Interviewer: The target is a bacterial C_GCAxxG_C_C family protein: MEKTINGHTKEEAIALAFKLGFESEKNRTSCSQSSFHAITTVLGYRNPIIFKALSPLQGGGADSSLNSCGAFCGPLVVFGMFFGRDYSLWEKRGTDLKASILGEKLLKKFHETYGSAICKDIQSHCLGFKTQFIKDGKLDKEALKKFELNGGHEIVAPTIVGRGAAWAVEILWDELPKDQDIDLTDIPSMGEAEKMLTDKIKNL

The starting binder is a nanobody, numbered sequentially along its chain: EVQLVESGGGLVQPGRSLTLSCAASGFTFDYYIMGWYRQAPGKQRELVAAIVDKVTSYADSVKGRFTISRDNAKNSIYLQMNSLRPEDTALYYCAAQNIRTPDDYWGQGTQVTVSS

Predicted starting complex, target first:
């Protein structure tokens, strides 16, 4: 029958990822955390420690606007969560390129849509003017105010986050097992995953 | 063929109301962010309002005065504009932004003029 993940068909998961990413960014912000939240919630693979670790990737990296958009970085971390090079392979200097290959597919979507995955470039593309919030170590308060008056966190960032989450689900769909092939009791909730890590830290 | 057709613009006095309509054809709303933008002479186009499913977004300058809504059965969106001000004078565009592809669609625009 039709493949499902966490009870969703492909098209349902893509649409839900967009909506949840959009709503999360609009109401709570942090494009890196909101994109990650949307993807992992839809697919049923939440991880509270990784969610927390994404916090400094917000605002184009440390709120700088100068680096990669958090709507790109959040999904990259999801790809790493599933397909990243594990510690033992890293220790041997082994190679595993799968997460990077999935990331390239996402990068292509950002470039096709916005011409860039750099936070300030995407914002400039969406607003019809170039935006640089931080220049020479100083916050440009007027540029930030102009961004917000033009729908910055009301629609611009939520749209970018929603699209990033939807693209990530689309890219991941054929890479993850269908519901019929997994034991759902093995997928920890957000609270269970956090406890598992906390318990492991205590036992070091 | 994707088409967006705006209507309902006109000349009105300050403090009065208008309702803009946008009829969409050639696609379903489910995969689009639907919105209203405006452009006054000599200014850049700016967001007015957007709707994704049941979630609405508004520019600060219109919050509390404008309401976006959608009617899926008629494949249409609306902008109720109350307490109109001269600075609301602009060409108002309906827009559809696909959530998956870079395809963005724009209507021809409808003029709203707020003047004594």
């Amino acid at each position: 029958m039709e493949k499902t993940i966490n009870g969703h068909t492909k098209e349902e998961a893509i649409a839900l990822a967009f909506k949840l990413g959009f709503e999360s960014e609009k109401n709570r912000t942090s494009c890196s955390q909101s994109s990650f939240h949307a993807i992992t919630t839809v697919l049923g693979y939440r991880n509270p420690i990784i969610f927390k670790a994404l916090s400094p990737l917000q605002g184009g990296g440390a709120d700088s606007s100068l680096n990669s958009c958090g709507a790109f970085c959040g999904p990259l971390v999801v790809f790493g969560m599933f397909f990243g090079r594990d510690y033992s392979l890293w220790e041997k200097r082994g190679t595993d390129l799968k997460a990077s290959i999935l990331g390239e597919k996402l990068l292509k979507k950002f470039h096709e849509t916005y011409g860039s995955a750099i936070c300030k470039d995407i914002q400039s593309h969406c607003l019809g003017f170039k935006t640089q919030f931080i220049k020479d170590g100083k916050l440009d308060k007027e540029a930030l105010k102009k961004f917000e008056l033009n729908g910055g966190h009301e629609i611009v960032a939520p749209t970018i986050v929603g699209r990033g989450a939807a693209w990530a689900v689309e890219i991941l769909w054929d890479e993850l097992p269908k519901d019929q092939d997994i034991d759902l009791t093995d997928i920890p909730s957000m609270g269970e995953a956090e406890k598992m890590l906390t318990d492991k830290i205590k036992n070091l | 063929e994707v088409q967006l057709v705006e209507s309902g613009g006109g000349l009105v006095q300050p403090g009065r109301s208008l309702t803009l309509s946008c009829a969409a054809s050639g696609f379903t709303f489910d995969y689009y962010i639907m919105g209203w933008y405006r452009q006054a002479p000599g200014k850049q186009r700016e967001l007015v309002a957007a709707i994704v499913d049941k979630v609405t977004s508004y520019a600060d300058s219109v919050k509390g005065r404008f309401t976006i809504s959608r009617d899926n059965a008629k494949n249409s969106i609306y902008l109720q504009m109350n307490s109109l001000r001269p600075e609301d004078t602009a060409l108002y565009y309906c827009a559809a932004q696909n959530i998956r592809t870079p395809d963005d669609y724009w209507g021809q625009g409808t003029q709203v003029t707020v003047s004594s």

What does the site look like?

Designer: It is mostly helical. The target offers hydrophobic surface at Ile14, Ala15, Phe18, Phe22 and Trp167, among charged residues such as Glu11, Lys19, Lys26, Arg163 and Glu170. A loop adds Glu154 and Ile155. All structures and binding changes here are predicted, not measured. The starting nanobody has no reliably modelled position on the target.

Interviewer: What's the predicted effect on binding of Thr56Ile, in the binder's CDR2?

Designer: Negative. A hydroxyl gives way to a larger, hydrophobic group, but neither version docks convincingly, so contacts cannot explain the loss.

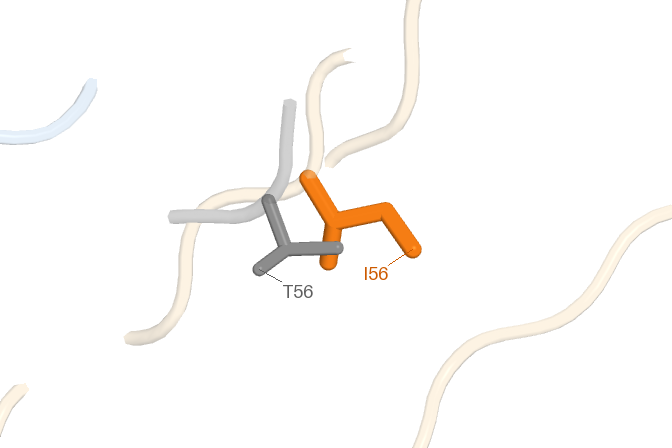
Thr56Ile is shown with the old side chain gray and the new one orange; target residues, blue in these close-ups, are too distant to be drawn. Only one of the repeated predictions is pictured each time, with dashes for its possible hydrogen bonds; the text goes by what most predictions agree on, which may be fewer bonds.

Interviewer: True or false: with Tyr31Asn, Val52Phe, Tyr58Lys and Asn98Gln, the nanobody no longer binds as well as the starting design.

Designer: True, it is predicted to bind less well. These mutations span all three CDRs, removing two aromatic rings and adding another. There is still no dependable pose, and no single mutation can be blamed.

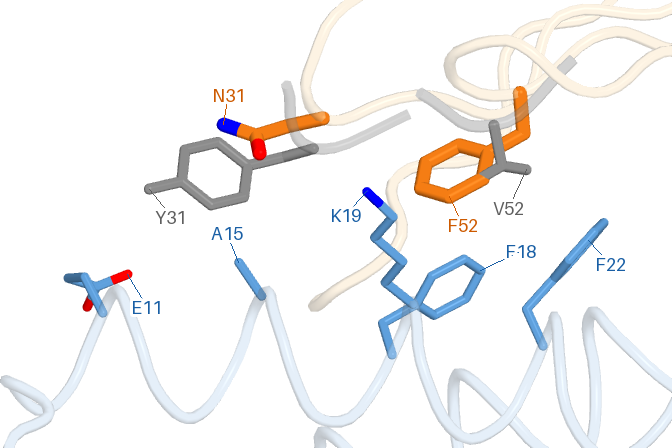
Val52Phe and Tyr31Asn are shown with target Glu11, Ala15, Phe18, Lys19 and Phe22.

Interviewer: How would you characterise the impact of Ile99Leu, in CDR3, on the bound state?

Designer: The modelled bound state is destabilised. Only the side chain's branching changes, and with both placements uncertain, the cause is unclear. The starting design remains the running best.

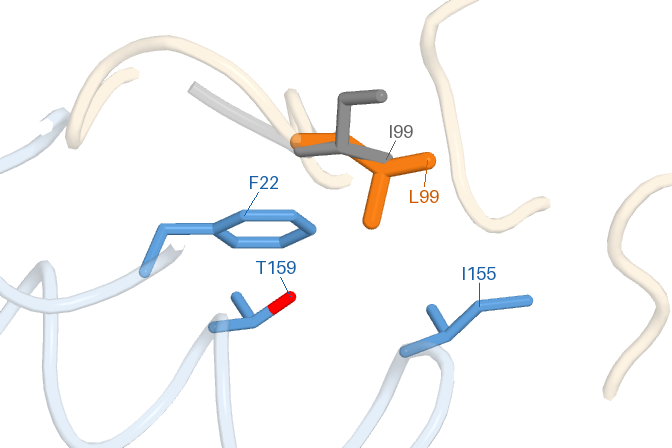
Ile99Leu is shown with target Phe22, Ile155 and Thr159, the old binder laid onto the new pose.

Interviewer: Should Arg100Thr, also in CDR3, go into the affinity-maturation round?

Designer: Yes; it seems to boost predicted binding. A credible pose appears, with Thr100 resting against target Trp167 and hydrogen-bonding to it through the binder's backbone. Without an earlier pose to compare, I can't say why threonine beats arginine here. This mutant becomes the running best.

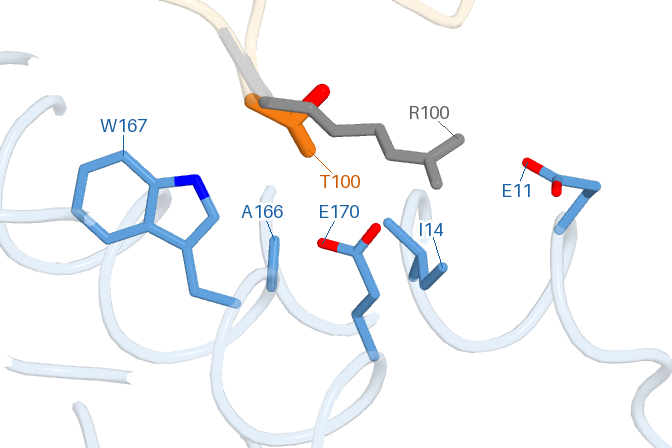
Arg100Thr is shown with target Glu11, Ile14, Trp167 and Glu170.

Interviewer: Is binding lower or higher after Phe29Met, in CDR1?

Designer: Higher, in the prediction, so Met29 is carried forward with Thr100. Neither the ring nor the flexible methionine touches the target consistently, and binder Pro102 loses its contact with target Thr113. The contacts don't account for the gain.

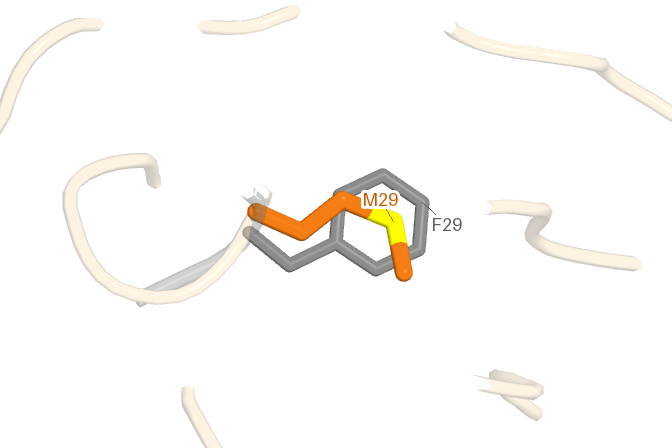
Phe29Met is shown with no target residue near enough to draw.

Interviewer: What's the effect of Ile33Thr, Val52Thr, Thr56Ile and Asn98Leu together?

Designer: Strongly negative for computed binding. In the running best, Ile33 in CDR1 lies against target Phe18 and Thr159, and Val52 against target Phe18, Lys19 and Phe22. The backbones of binder Thr56 and Asn98 hydrogen-bond to target Lys26 and Arg163, respectively. The mutant has no clear placement. Putting hydroxyls against the aromatic patch may be costly, though the four mutations aren't separated.

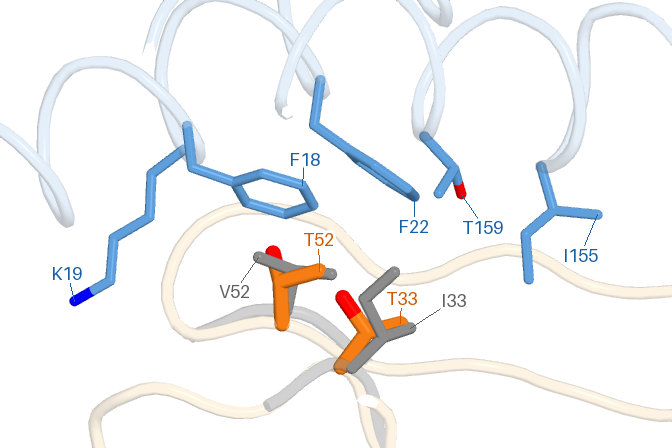
Ile33Thr and Val52Thr are overlaid on the earlier pose, with target Phe18, Lys19, Phe22 and Thr159.

Interviewer: True or false: with Thr100Ile, the binder no longer binds as well as the running best.

Designer: True, predicted binding is weaker. Isoleucine keeps the backbone hydrogen bond to target Trp167, but leans on target Ile14 instead of the tryptophan. That exchange of hydrophobic partners apparently doesn't pay.

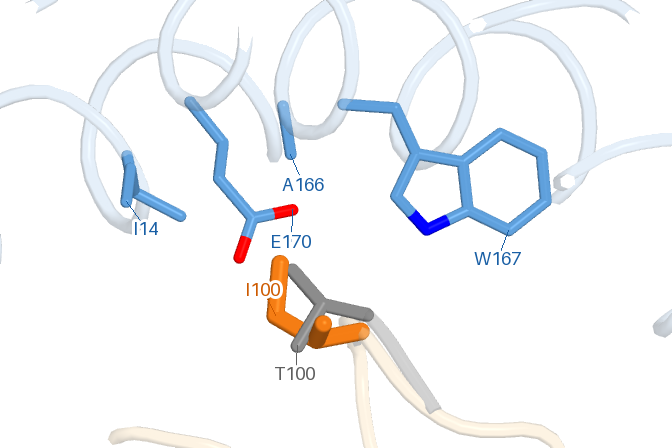
Thr100Ile is shown with target Ile14, Ala166, Trp167 and Glu170.

Interviewer: What does Val52Ile do to the bound state?

Designer: It is predicted to destabilise it. Isoleucine still meets target Phe18 and Phe22 but loses valine's contact with Lys19. One extra carbon may be enough to disturb a close fit.

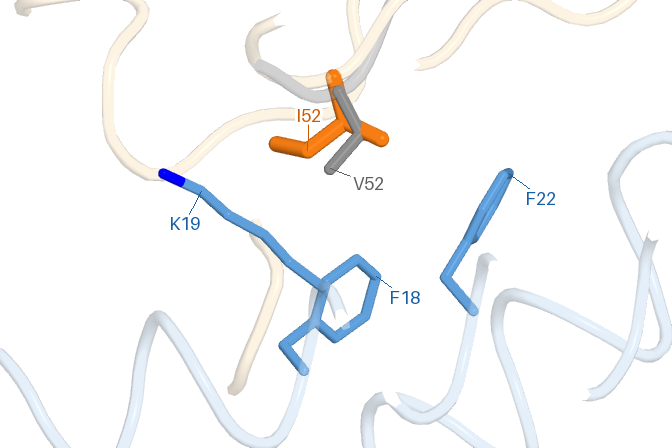
Val52Ile is shown with target Phe18, Lys19 and Phe22.

Interviewer: Should Ala50Tyr, in CDR2, go into affinity maturation?

Designer: No; it seems to undermine predicted binding severely. Alanine only grazes target Ile155, and with tyrosine the pose becomes uncertain. A light contact need not mean there is room for a ring.

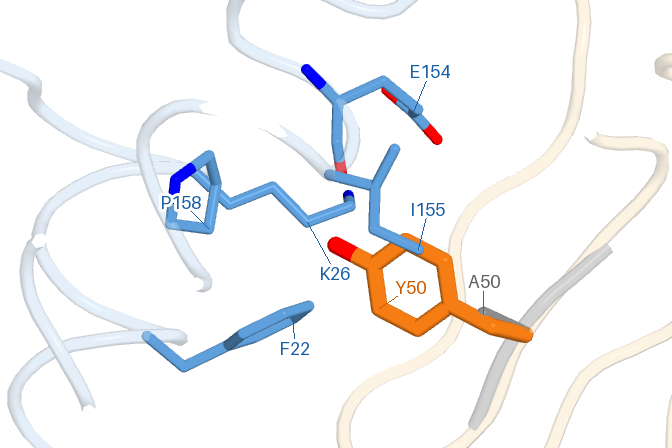
Ala50Tyr is overlaid on the earlier pose, with target Phe22, Lys26, Glu154, Ile155 and Pro158.

Interviewer: Is binding lower or higher after Val52Pro, Asp53Glu, Val55Tyr and Tyr58Ala, all in CDR2?

Designer: Much lower, as modelled. Beforehand, Val52 sits on the target's aromatic patch, Asp53 against target Lys19, and Val55 against target Phe22 and Glu23, while Tyr58's backbone bonds to target Glu154. Afterwards, no pose is trustworthy. Proline could distort the loop and tyrosine could crowd it, but their shares are unknown.

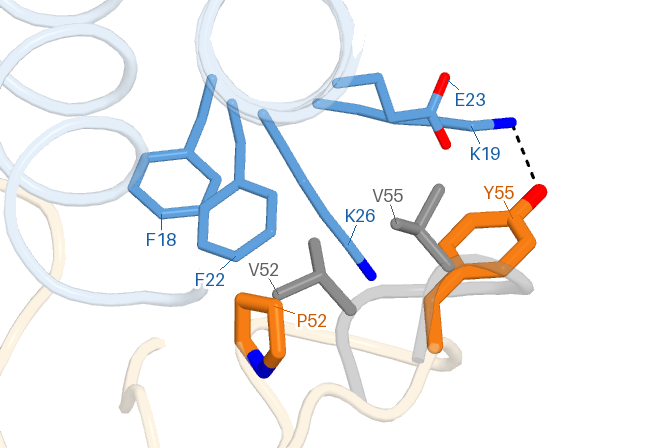
Val55Tyr and Val52Pro are shown with target Phe18, Lys19, Phe22, Glu23 and Lys26.

Interviewer: Briefly, what's the effect of Tyr31Gly, Ala50Met, Gln97Tyr and Thr100Trp?

Designer: Very negative, by prediction. Binder Tyr31 normally covers target Ala15, Ala50 and Gln97 brush target Ile155 and Arg163, and Thr100 meets target Trp167. The mutant strips one side chain, enlarges three and no longer docks reliably. Both lost packing and crowding are plausible.

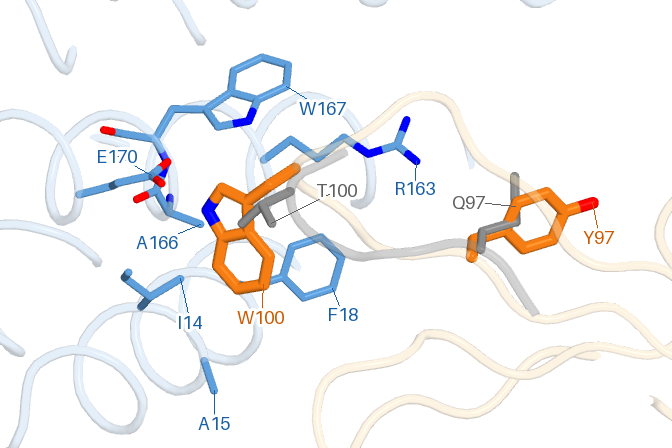
Thr100Trp and Gln97Tyr are overlaid on the earlier pose, with target Ile14, Phe18, Arg163 and Trp167.

Interviewer: True or false: with Ile33Gln, Val52Ala, Val55Arg and Thr100Phe, binding falls short of the running best.

Designer: True, and by a wide predicted margin. Three hydrophobic side chains around target Phe18 and Phe22 become polar, smaller or charged, while a ring replaces the threonine beside target Trp167. No convincing pose remains. Poorer coverage of the phenylalanines is a possible cause, though nothing isolates it.

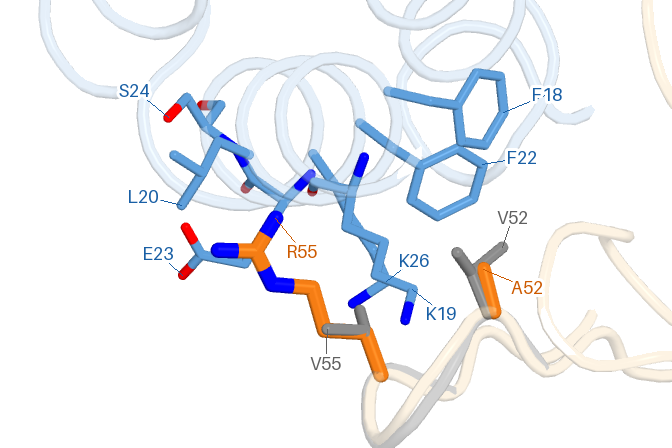
Val55Arg and Val52Ala are overlaid on the earlier pose, with target Phe18, Lys19, Phe22 and Glu23.

Interviewer: How would you characterise the impact of Asp104Val, in CDR3?

Designer: The modelled bound state is essentially unaltered. Aspartate's glancing contact with target Arg163 disappears, while binder Gln97 settles against that arginine. The charge seems dispensable, or the new contact compensates. The running best keeps Asp104.

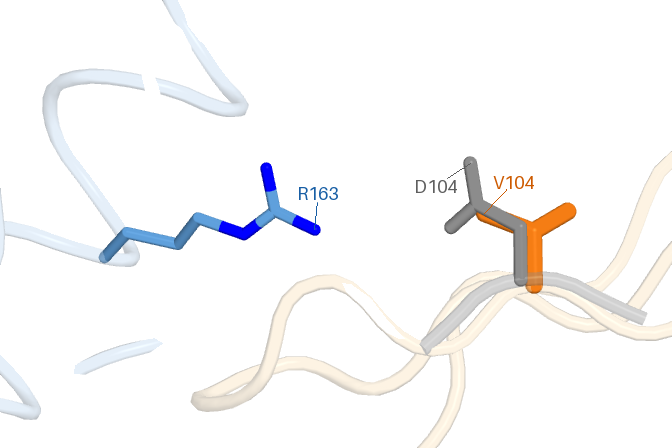
Asp104Val is shown with target Arg163.

Interviewer: Should Tyr31His, in CDR1, go into the maturation round?

Designer: No; it is expected to weaken binding greatly. Tyrosine lies over target Ala15, whereas the histidine mutant cannot be placed with confidence. A smaller, more polar ring may cover that methyl group poorly.

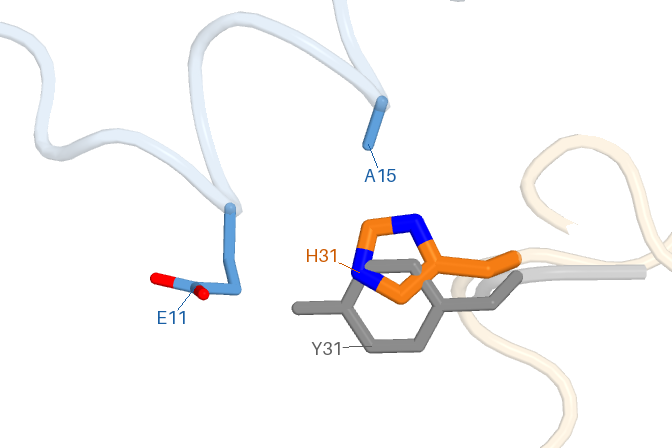
Tyr31His is overlaid on the earlier pose, with target Glu11 and Ala15.

Interviewer: Is binding lower or higher after Tyr58Glu?

Designer: Far lower, the prediction says. The backbone hydrogen bond to target Glu154 dwindles to a marginal contact, although binder Ala50 now sits against target Ile155. Repulsion between the two glutamates could be shifting the backbone, which would explain how a side-chain change breaks a main-chain bond.

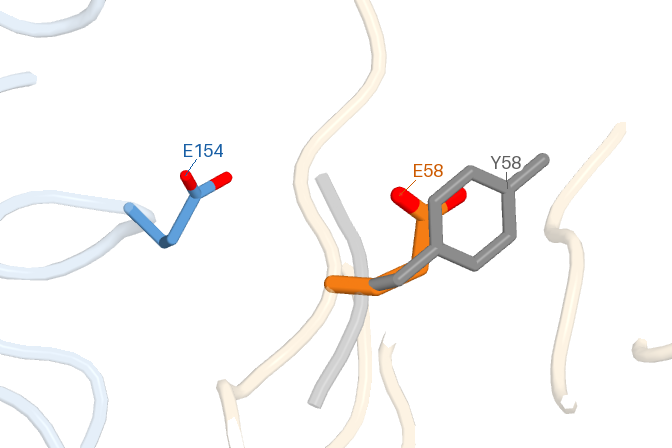
Tyr58Glu is shown with target Glu154.

Interviewer: And the effect of Val52Leu?

Designer: Negative, with a large predicted loss. Valine's fit against target Phe18, Lys19 and Phe22 gives way to an uncertain pose. Leucine, like isoleucine, adds a carbon, but it also moves the branch away from the backbone. Both size and shape appear to matter.

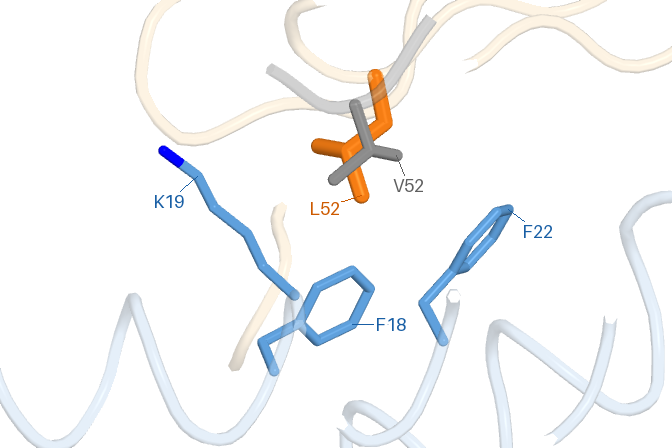
Val52Leu is shown with target Phe18, Lys19 and Phe22.

Interviewer: True or false: with Asp30Asn, Lys54Asp, Asn98Asp and Thr100Arg, the binder no longer binds as well as the running best.

Designer: False; it is predicted to bind better and becomes the running best. Binder Lys54 has no stable contact, but Asp54 forms a salt bridge with target Lys19. Arg100 gives up threonine's packing against target Trp167 yet keeps the backbone bond, lies along target Ile14, and forms salt bridges with target Glu11 and Glu170. Asp98 retains the backbone bond to target Arg163, and position 30 still has no lasting contact. Binder Val55 also reaches target Lys19, and Pro102 regains target Thr113.

Better charge matching is a reasonable inference, but no mutation earns the credit alone. Arginine loses to threonine in the starting design, so its value may depend on the residues around it.

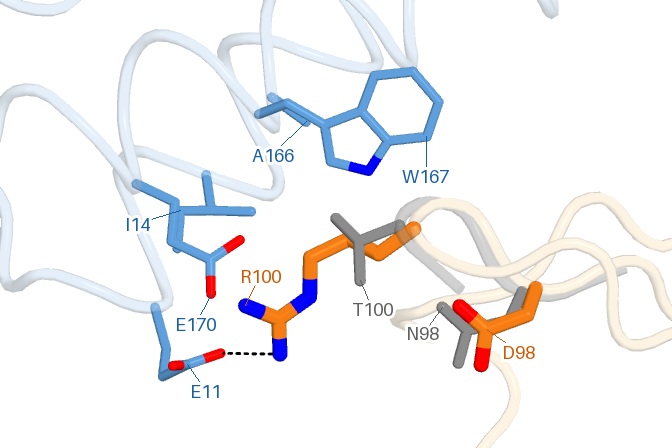
Thr100Arg and Asn98Asp are shown with target Glu11, Ile14, Trp167 and Glu170.

Interviewer: Which design is best overall?

Designer: That mutant, with this sequence: EVQLVESGGGLVQPGRSLTLSCAASGFTMNYYIMGWYRQAPGKQRELVAAIVDDVTSYADSVKGRFTISRDNAKNSIYLQMNSLRPEDTALYYCAAQDIRTPDDYWGQGTQVTVSS

It differs from the start by Phe29Met, Asp30Asn, Lys54Asp and Asn98Asp, with position 100 back to arginine. Its predicted binding is far better than the start's, and its modelled interface is moderately confident.

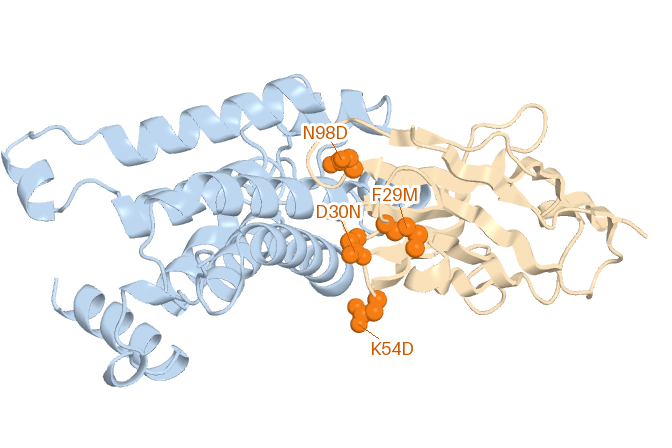
The final complex is shown with the target pale blue, the binder pale orange and side chains that differ from the start as orange spheres.

Interviewer: So what does this target want from a binder?

Designer: The predictions favor a closely fitted hydrophobic centre, with binder Ile33, Val52, Val55 and Ile99 over the target's Phe18 and Phe22 patch. Tyr31 covers target Ala15, and framework Leu47 meets target Ile155.

Around that centre, they favor complementary charges in combination: Asp53 and Asp54 for target Lys19, Arg100 for target Glu11 and Glu170, and framework Lys63 for target Glu154. The binder's backbone supplies hydrogen bonds too, from position 56 to target Lys26, 58 to Glu154, 98 and 101 to Arg163, and 100 to Trp167.

They argue against enlarging binder Val52, a bulky ring at 50, histidine at 31 and an acid at 58. Even swaps among valine, isoleucine and leucine in the centre reduce predicted binding, so shape needs as much care as hydrophobicity.